Q: The target is dihydroneopterin aldolase from Gammaproteobacteria: MDSVLVEGLIVNAIIGVFAWEREVEQVLLADLALSWDNRVPGASDDVTNALDYSVVAERVTQVIRSGRFKLLEAAAEAVAADLQSTLGVKSLTLTLRKPGAVATARSVGVRIQRGLPGLSANHGEA

The starting minibinder is: GEYESFEEAEEVHSRDYQIFVEIAENGLSDEELSEFFKMIKKEGIKTLRDAAKALVKFYNEKQ

Modelled complex:
């Protein structure tokens, strides 16, 4: 399945469980790969059937900022749910990184995969 | 240069985060932290970078 990519998206948001983290915005880094059949917009050169990566970036930013999440896992889950429900994205991979939370690491983060590839036992297909 | 925002942001943010862990979690009382957060709200400080600078200054004045 083809993908639309949003990589290196910077989001300033409240994130974390420390008391000071509830008061101060931190930088989060998001990478997304969203399953989308690019052949239709590729053939037509018409934006109507394309997944608009600007809209994706805007929604990711809004969900993370409005959620004021404690956990990266919760932020990632909310983003995935929003993109699937509002933009018709059936499958996606999201990586959400938090710089500086571990002194000896450049960043820590979570990566989630949501939506089924169609090979799972739950779909009954091969 | 052209990579300044990615690499610099990660390094500076990492330093600022560790400043908060050290001072806010280990160096100040709950009362002092409350005073600090009231001060930065009054001054319009919202980002970790600016807040970390203010916190170091605040901590030094309490010593």

A: All structures and binding outcomes here come from computation, not measurement.

Q: The first trial is F6Y+H13Q, in the binder's helix 1. F6 rests on the target's G8, and H13 on its Q26, V27 and P99. What happens?

A: Predicted affinity rises sharply, making this the running best. Y6 adds contact with the target's L29 and a hydrogen bond to R97. Q13 keeps histidine's neighbours and hydrogen-bonds to the backbone of V27 and P99. These polar links probably help, though the edits' shares cannot be separated.

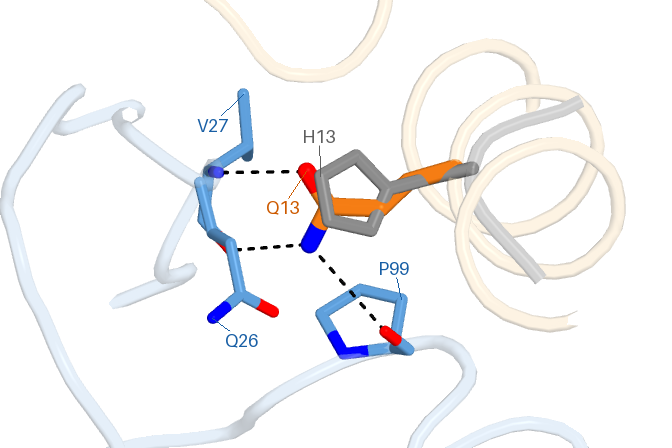
H13Q beside the target's Q26, V27 and P99, with the old side chain gray, the new one orange and target residues blue. These views use one predicted model apiece and draw its polar contacts as dashes; some don't hold up in repeat predictions, and the text doesn't count them.

Q: What about A51I in helix 3, where alanine touches the target's V24?

A: Predicted affinity falls, so alanine stays. Isoleucine still meets V24, but the binder's Y17 and A24 lose contact with the target's E21 and W20, respectively. The branched side chain may shift how the binder sits.

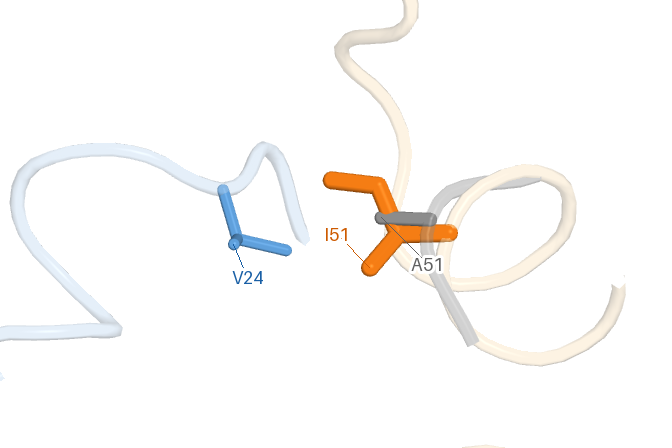
A51I beside the target's V24.

Q: Next is A9I+L48N. A9, in helix 1, grazes the target's V27, L29 and P99. L48, in helix 3, lies against its V24 and Q26 and shares a backbone hydrogen bond with its E25.

A: Predicted affinity falls steeply, and both edits are dropped. I9 packs against the target's I10 and V27, while N48 keeps the backbone bond but leaves V24. Crowding at position 9 or a poorly suited amide at 48 could be responsible.

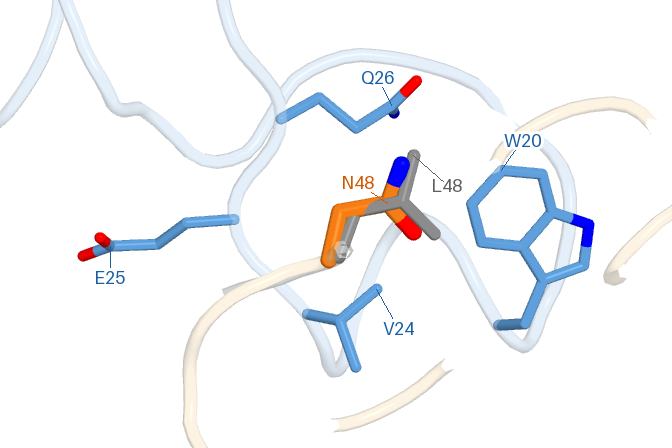
L48N with the target's W20, V24, E25 and Q26.

Q: And Y3F+Q13L? Y3, in a loop, touches the target's V27, and Q13 bonds to the backbone of V27 and P99.

A: There is a large fall in predicted affinity, so neither is kept. F3 finds no lasting contact. L13 still touches the target's V27 and P99, but its side chain cannot hydrogen-bond, which plausibly explains part of the loss.

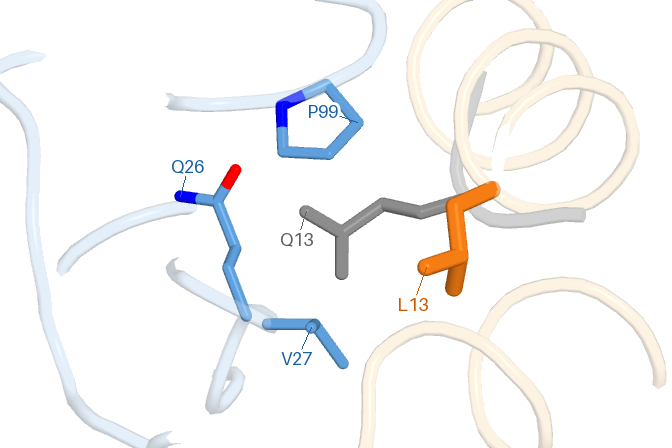
Q13L against the target's Q26, V27 and P99.

Q: How does A24L+F37Y fare? A24 in helix 1 and F37 in helix 2 both touch the target's W20, and F37 also reaches E23.

A: Predicted affinity holds about level, and the running best stands. Both new residues contact the target's W20, but Y37 leaves E23, and the binder's Y17 loses its hydrogen bond to E21. Gains and losses may cancel.

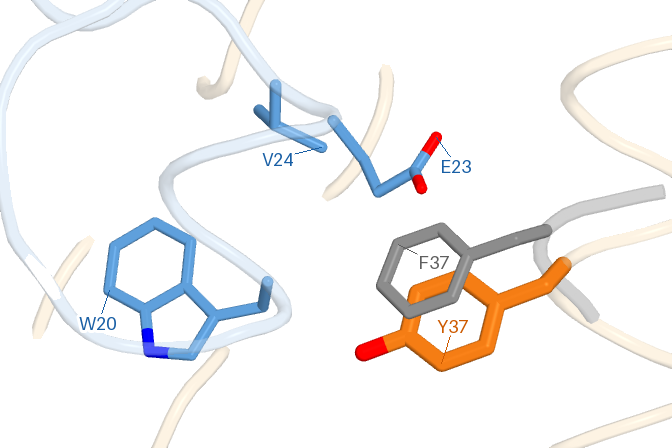
F37Y near the target's W20, E23 and V24.

Q: Then comes E10D in helix 1. The glutamate lies against the target's L29, P99 and R106, forming a salt bridge with R106.

A: Predicted affinity falls, and glutamate remains. Aspartate forms salt bridges with both R97 and R106 of the target but loses P99. Glutamate's extra length for packing seems to matter more than another charge pair.

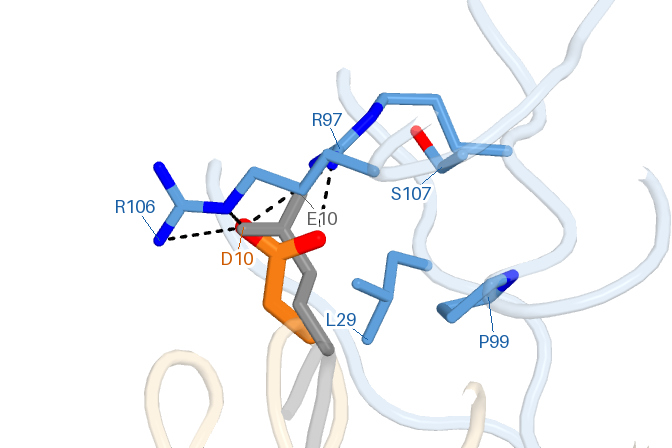
E10D among the target's L29, R97, P99, R106 and S107.

Q: What of Y6W+Y17H, both in helix 1? Y6 touches the target's G8 and L29 and bonds to R97. Y17 contacts its W20, Q26, G100 and A101 and bonds to E21.

A: The pair is set aside because predicted affinity falls. W6 extends to the target's D31 but loses the R97 hydrogen bond. H17 bonds to the G100 backbone while giving up E21 and Q26. Either missing tyrosine hydroxyl could contribute.

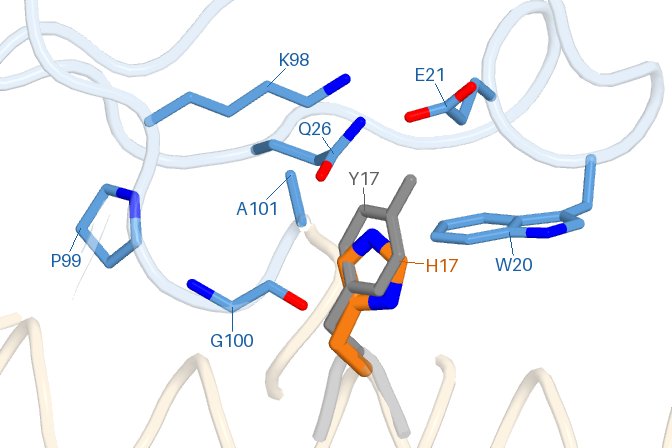
Y17H amid the target's W20, E21, Q26, K98, P99, G100 and A101.

Q: Now E25W. The binder's E25, in helix 1, touches the target's F18 and W20 and hydrogen-bonds to W20.

A: Down goes predicted affinity, so the edit is discarded. Despite the aromatic neighbours, the new tryptophan makes no persistent target contact. Glutamate probably fits because it can both lie against the rings and accept a hydrogen bond.

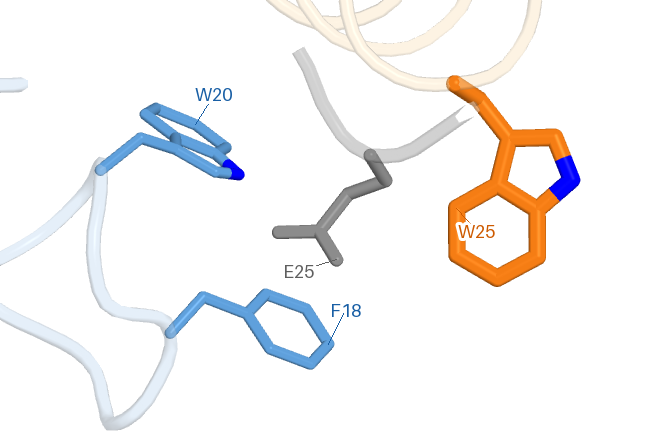
E25W near the target's F18 and W20.

Q: What does E10Q+Q13I do? E10 pairs with the target's R106 and touches L29 and P99, while Q13 bonds to its V27 and P99 backbone.

A: Predicted affinity falls a long way, leaving the running best unchanged. Q10 touches only the target's R106, with no salt bridge. I13 loses Q26 and the hydrogen bonds, just as leucine did. That suggests position 13 needs a polar tip, although both trials include a second edit.

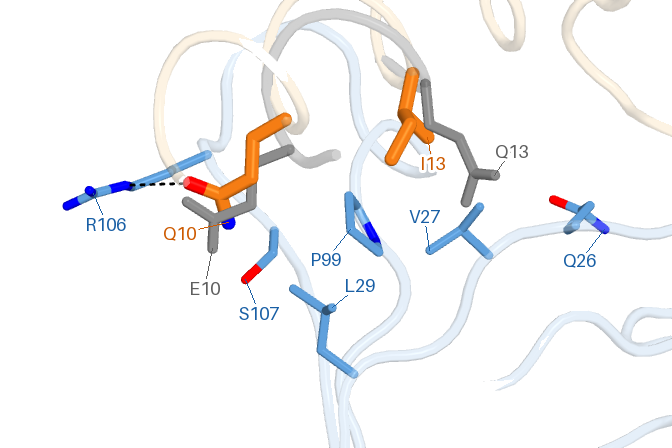
Q13I+E10Q with the target's Q26, V27, L29, P99, R106 and S107.

Q: And L48T? The leucine packs against the target's V24 and Q26, with a backbone bond to its E25.

A: Predicted affinity rises, and T48 joins the running best. Threonine gives up that packing but keeps the backbone bond and adds a side-chain hydrogen bond to the backbone of the target's E25. Its short hydroxyl-bearing side chain apparently suits this exposed backbone, where asparagine added no bond.

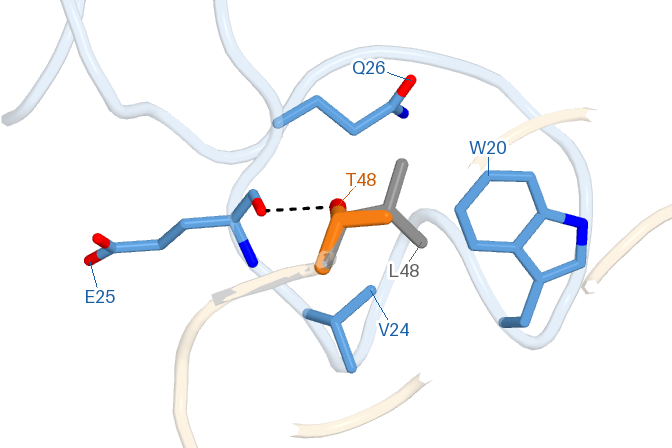
L48T alongside the target's W20, V24, E25 and Q26.

Q: Next is S14A in helix 1. The serine touches the target's P99 and hydrogen-bonds to the G100 backbone.

A: This edit is carried forward, as predicted affinity rises. Alanine keeps only the P99 contact, so contacts alone do not explain the gain. Its preference for helices, or a better nonpolar fit against proline, may outweigh the lost bond.

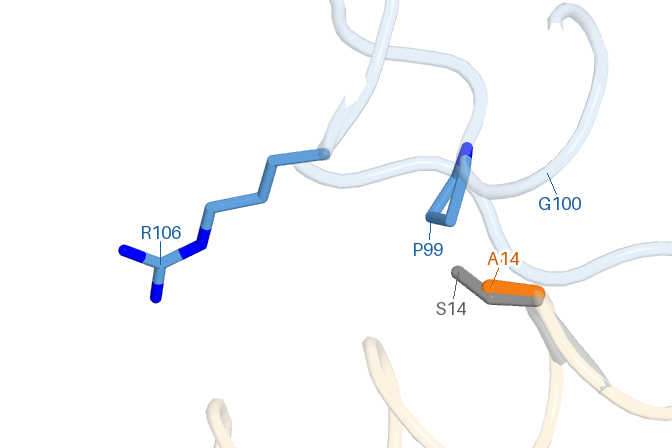
S14A near the target's P99, G100 and R106.

Q: How about Y17S+F20Y in helix 1? Y17 spans the target's W20, E21, Q26, K98, G100 and A101, and the binder's F20 touches the target's W20 and V24.

A: Predicted affinity falls heavily, and neither edit survives. Y20 keeps phenylalanine's contacts, but S17 merely brushes the target's W20, P99 and G100. Removing the ring that fills this space is the likelier cause.

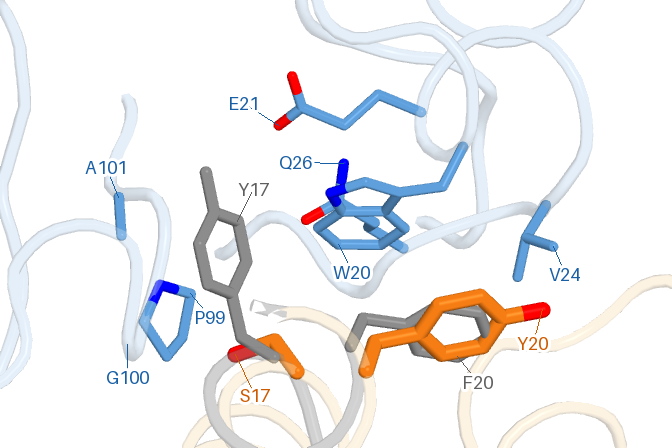
Y17S+F20Y with the target's W20, E21, V24, Q26, P99, G100 and A101.

Q: What follows from Y6F+A14S? In the running best, Y6 touches the target's G8 and L29, and A14 its P99.

A: A fall in predicted affinity, so both reversions are rejected. F6 keeps the same contacts, while S14 trades the target's P99 for a bond to the G100 backbone. Serine already fared worse than alanine as a lone comparison, so this says little about the hydroxyl of Y6.

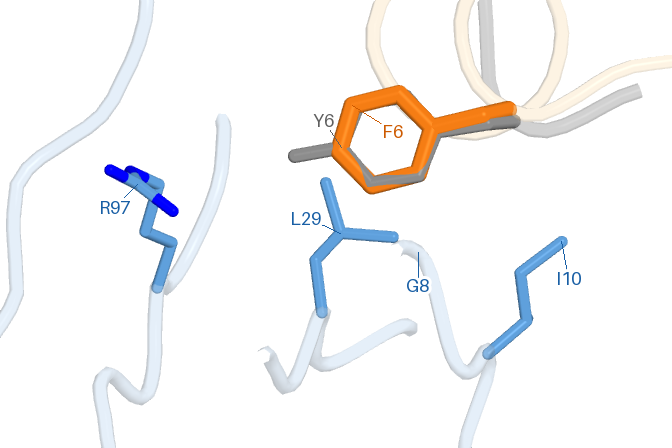
Y6F beside the target's G8, I10, L29 and R97.

Q: And K41R in helix 2, where lysine now only skims the target's E23?

A: Predicted affinity is essentially unchanged, and lysine stays. Arginine forms a salt bridge with E23, but such a pair may gain little if water competes for both charges.

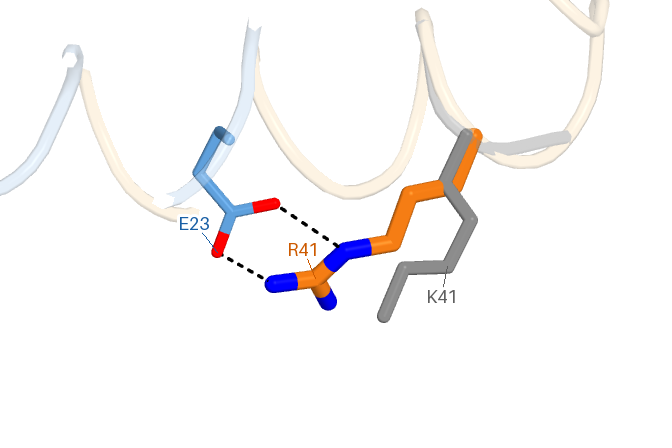
K41R facing the target's E23.

Q: Then Q18Y+A51F. Q18, in helix 1, bonds to the target's G100 backbone and touches A103. A51 sits against its V24.

A: Predicted affinity falls drastically, and the pair is dropped. The binder's placement is too uncertain to describe contacts. A ring at 51 may be too bulky, consistent with the isoleucine result, but replacing Q18 could matter too.

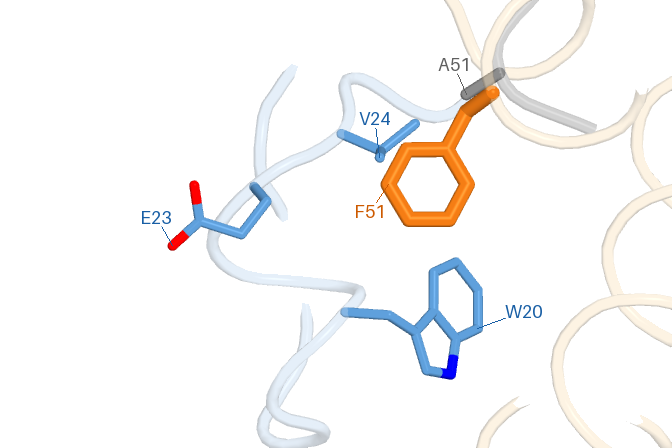
A51F near the target's W20, E23 and V24.

Q: What about F20M+F37L? The binder's F20 touches the target's W20 and V24, and F37 its A19, W20 and E23.

A: Predicted affinity rises, giving a new running best. M20 keeps the target's W20, and L37 keeps A19 and W20. Fewer contacts do not explain a gain, but more flexible side chains may settle better around the tryptophan. Neither edit is tested alone.

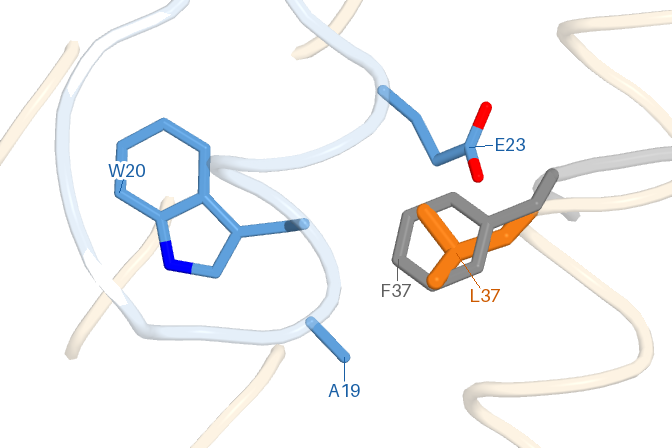
F37L against the target's A19, W20 and E23.

Q: Which design is best overall?

A: The one carrying F6Y+H13Q+S14A+F20M+F37L+L48T, with a confidently modelled interface and predicted affinity far above the start: GEYESYEEAEEVQARDYQIMVEIAENGLSDEELSEFLKMIKKEGIKTTRDAAKALVKFYNEKQ

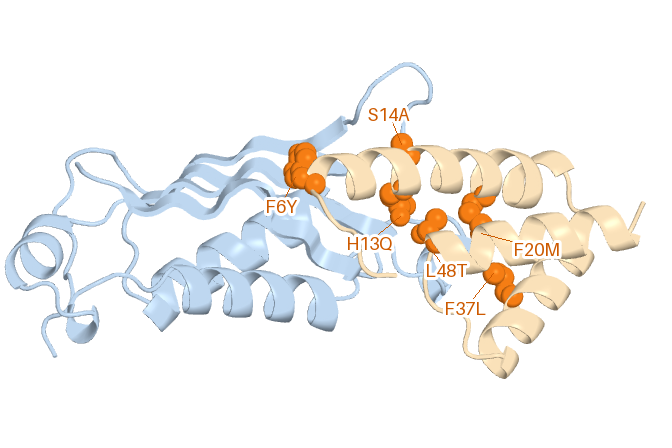
The final complex, with the target pale blue, the binder pale orange and side chains that differ from the start as orange spheres.

Q: What does this target want from a binder?

A: The predictions favor a helix 1 that mixes packing with well-placed polar groups: tyrosine at 6 over the target's G8 and L29, glutamate at 10 reaching L29 and P99, glutamine at 13 bonding to the V27 backbone, and alanine at 14 against P99. Tyrosine at 17 spans the target's W20, E21 and the loop around G100, whose backbone the binder's Q18 also binds.

Around the target's W20, they favor methionine at 20 together with leucine at 37, and glutamate at 25. The binder's K46 backbone and T48 hold the backbone of the target's E25, with a small alanine at 51 beside its V24.

They disfavor bulk at binder positions 25 and 51 and a shorter acid at 10. On evidence from paired edits, they also disfavor nonpolar residues at 13 and smaller ones at 17. Extra salt bridges alone bring no predicted gain in these trials.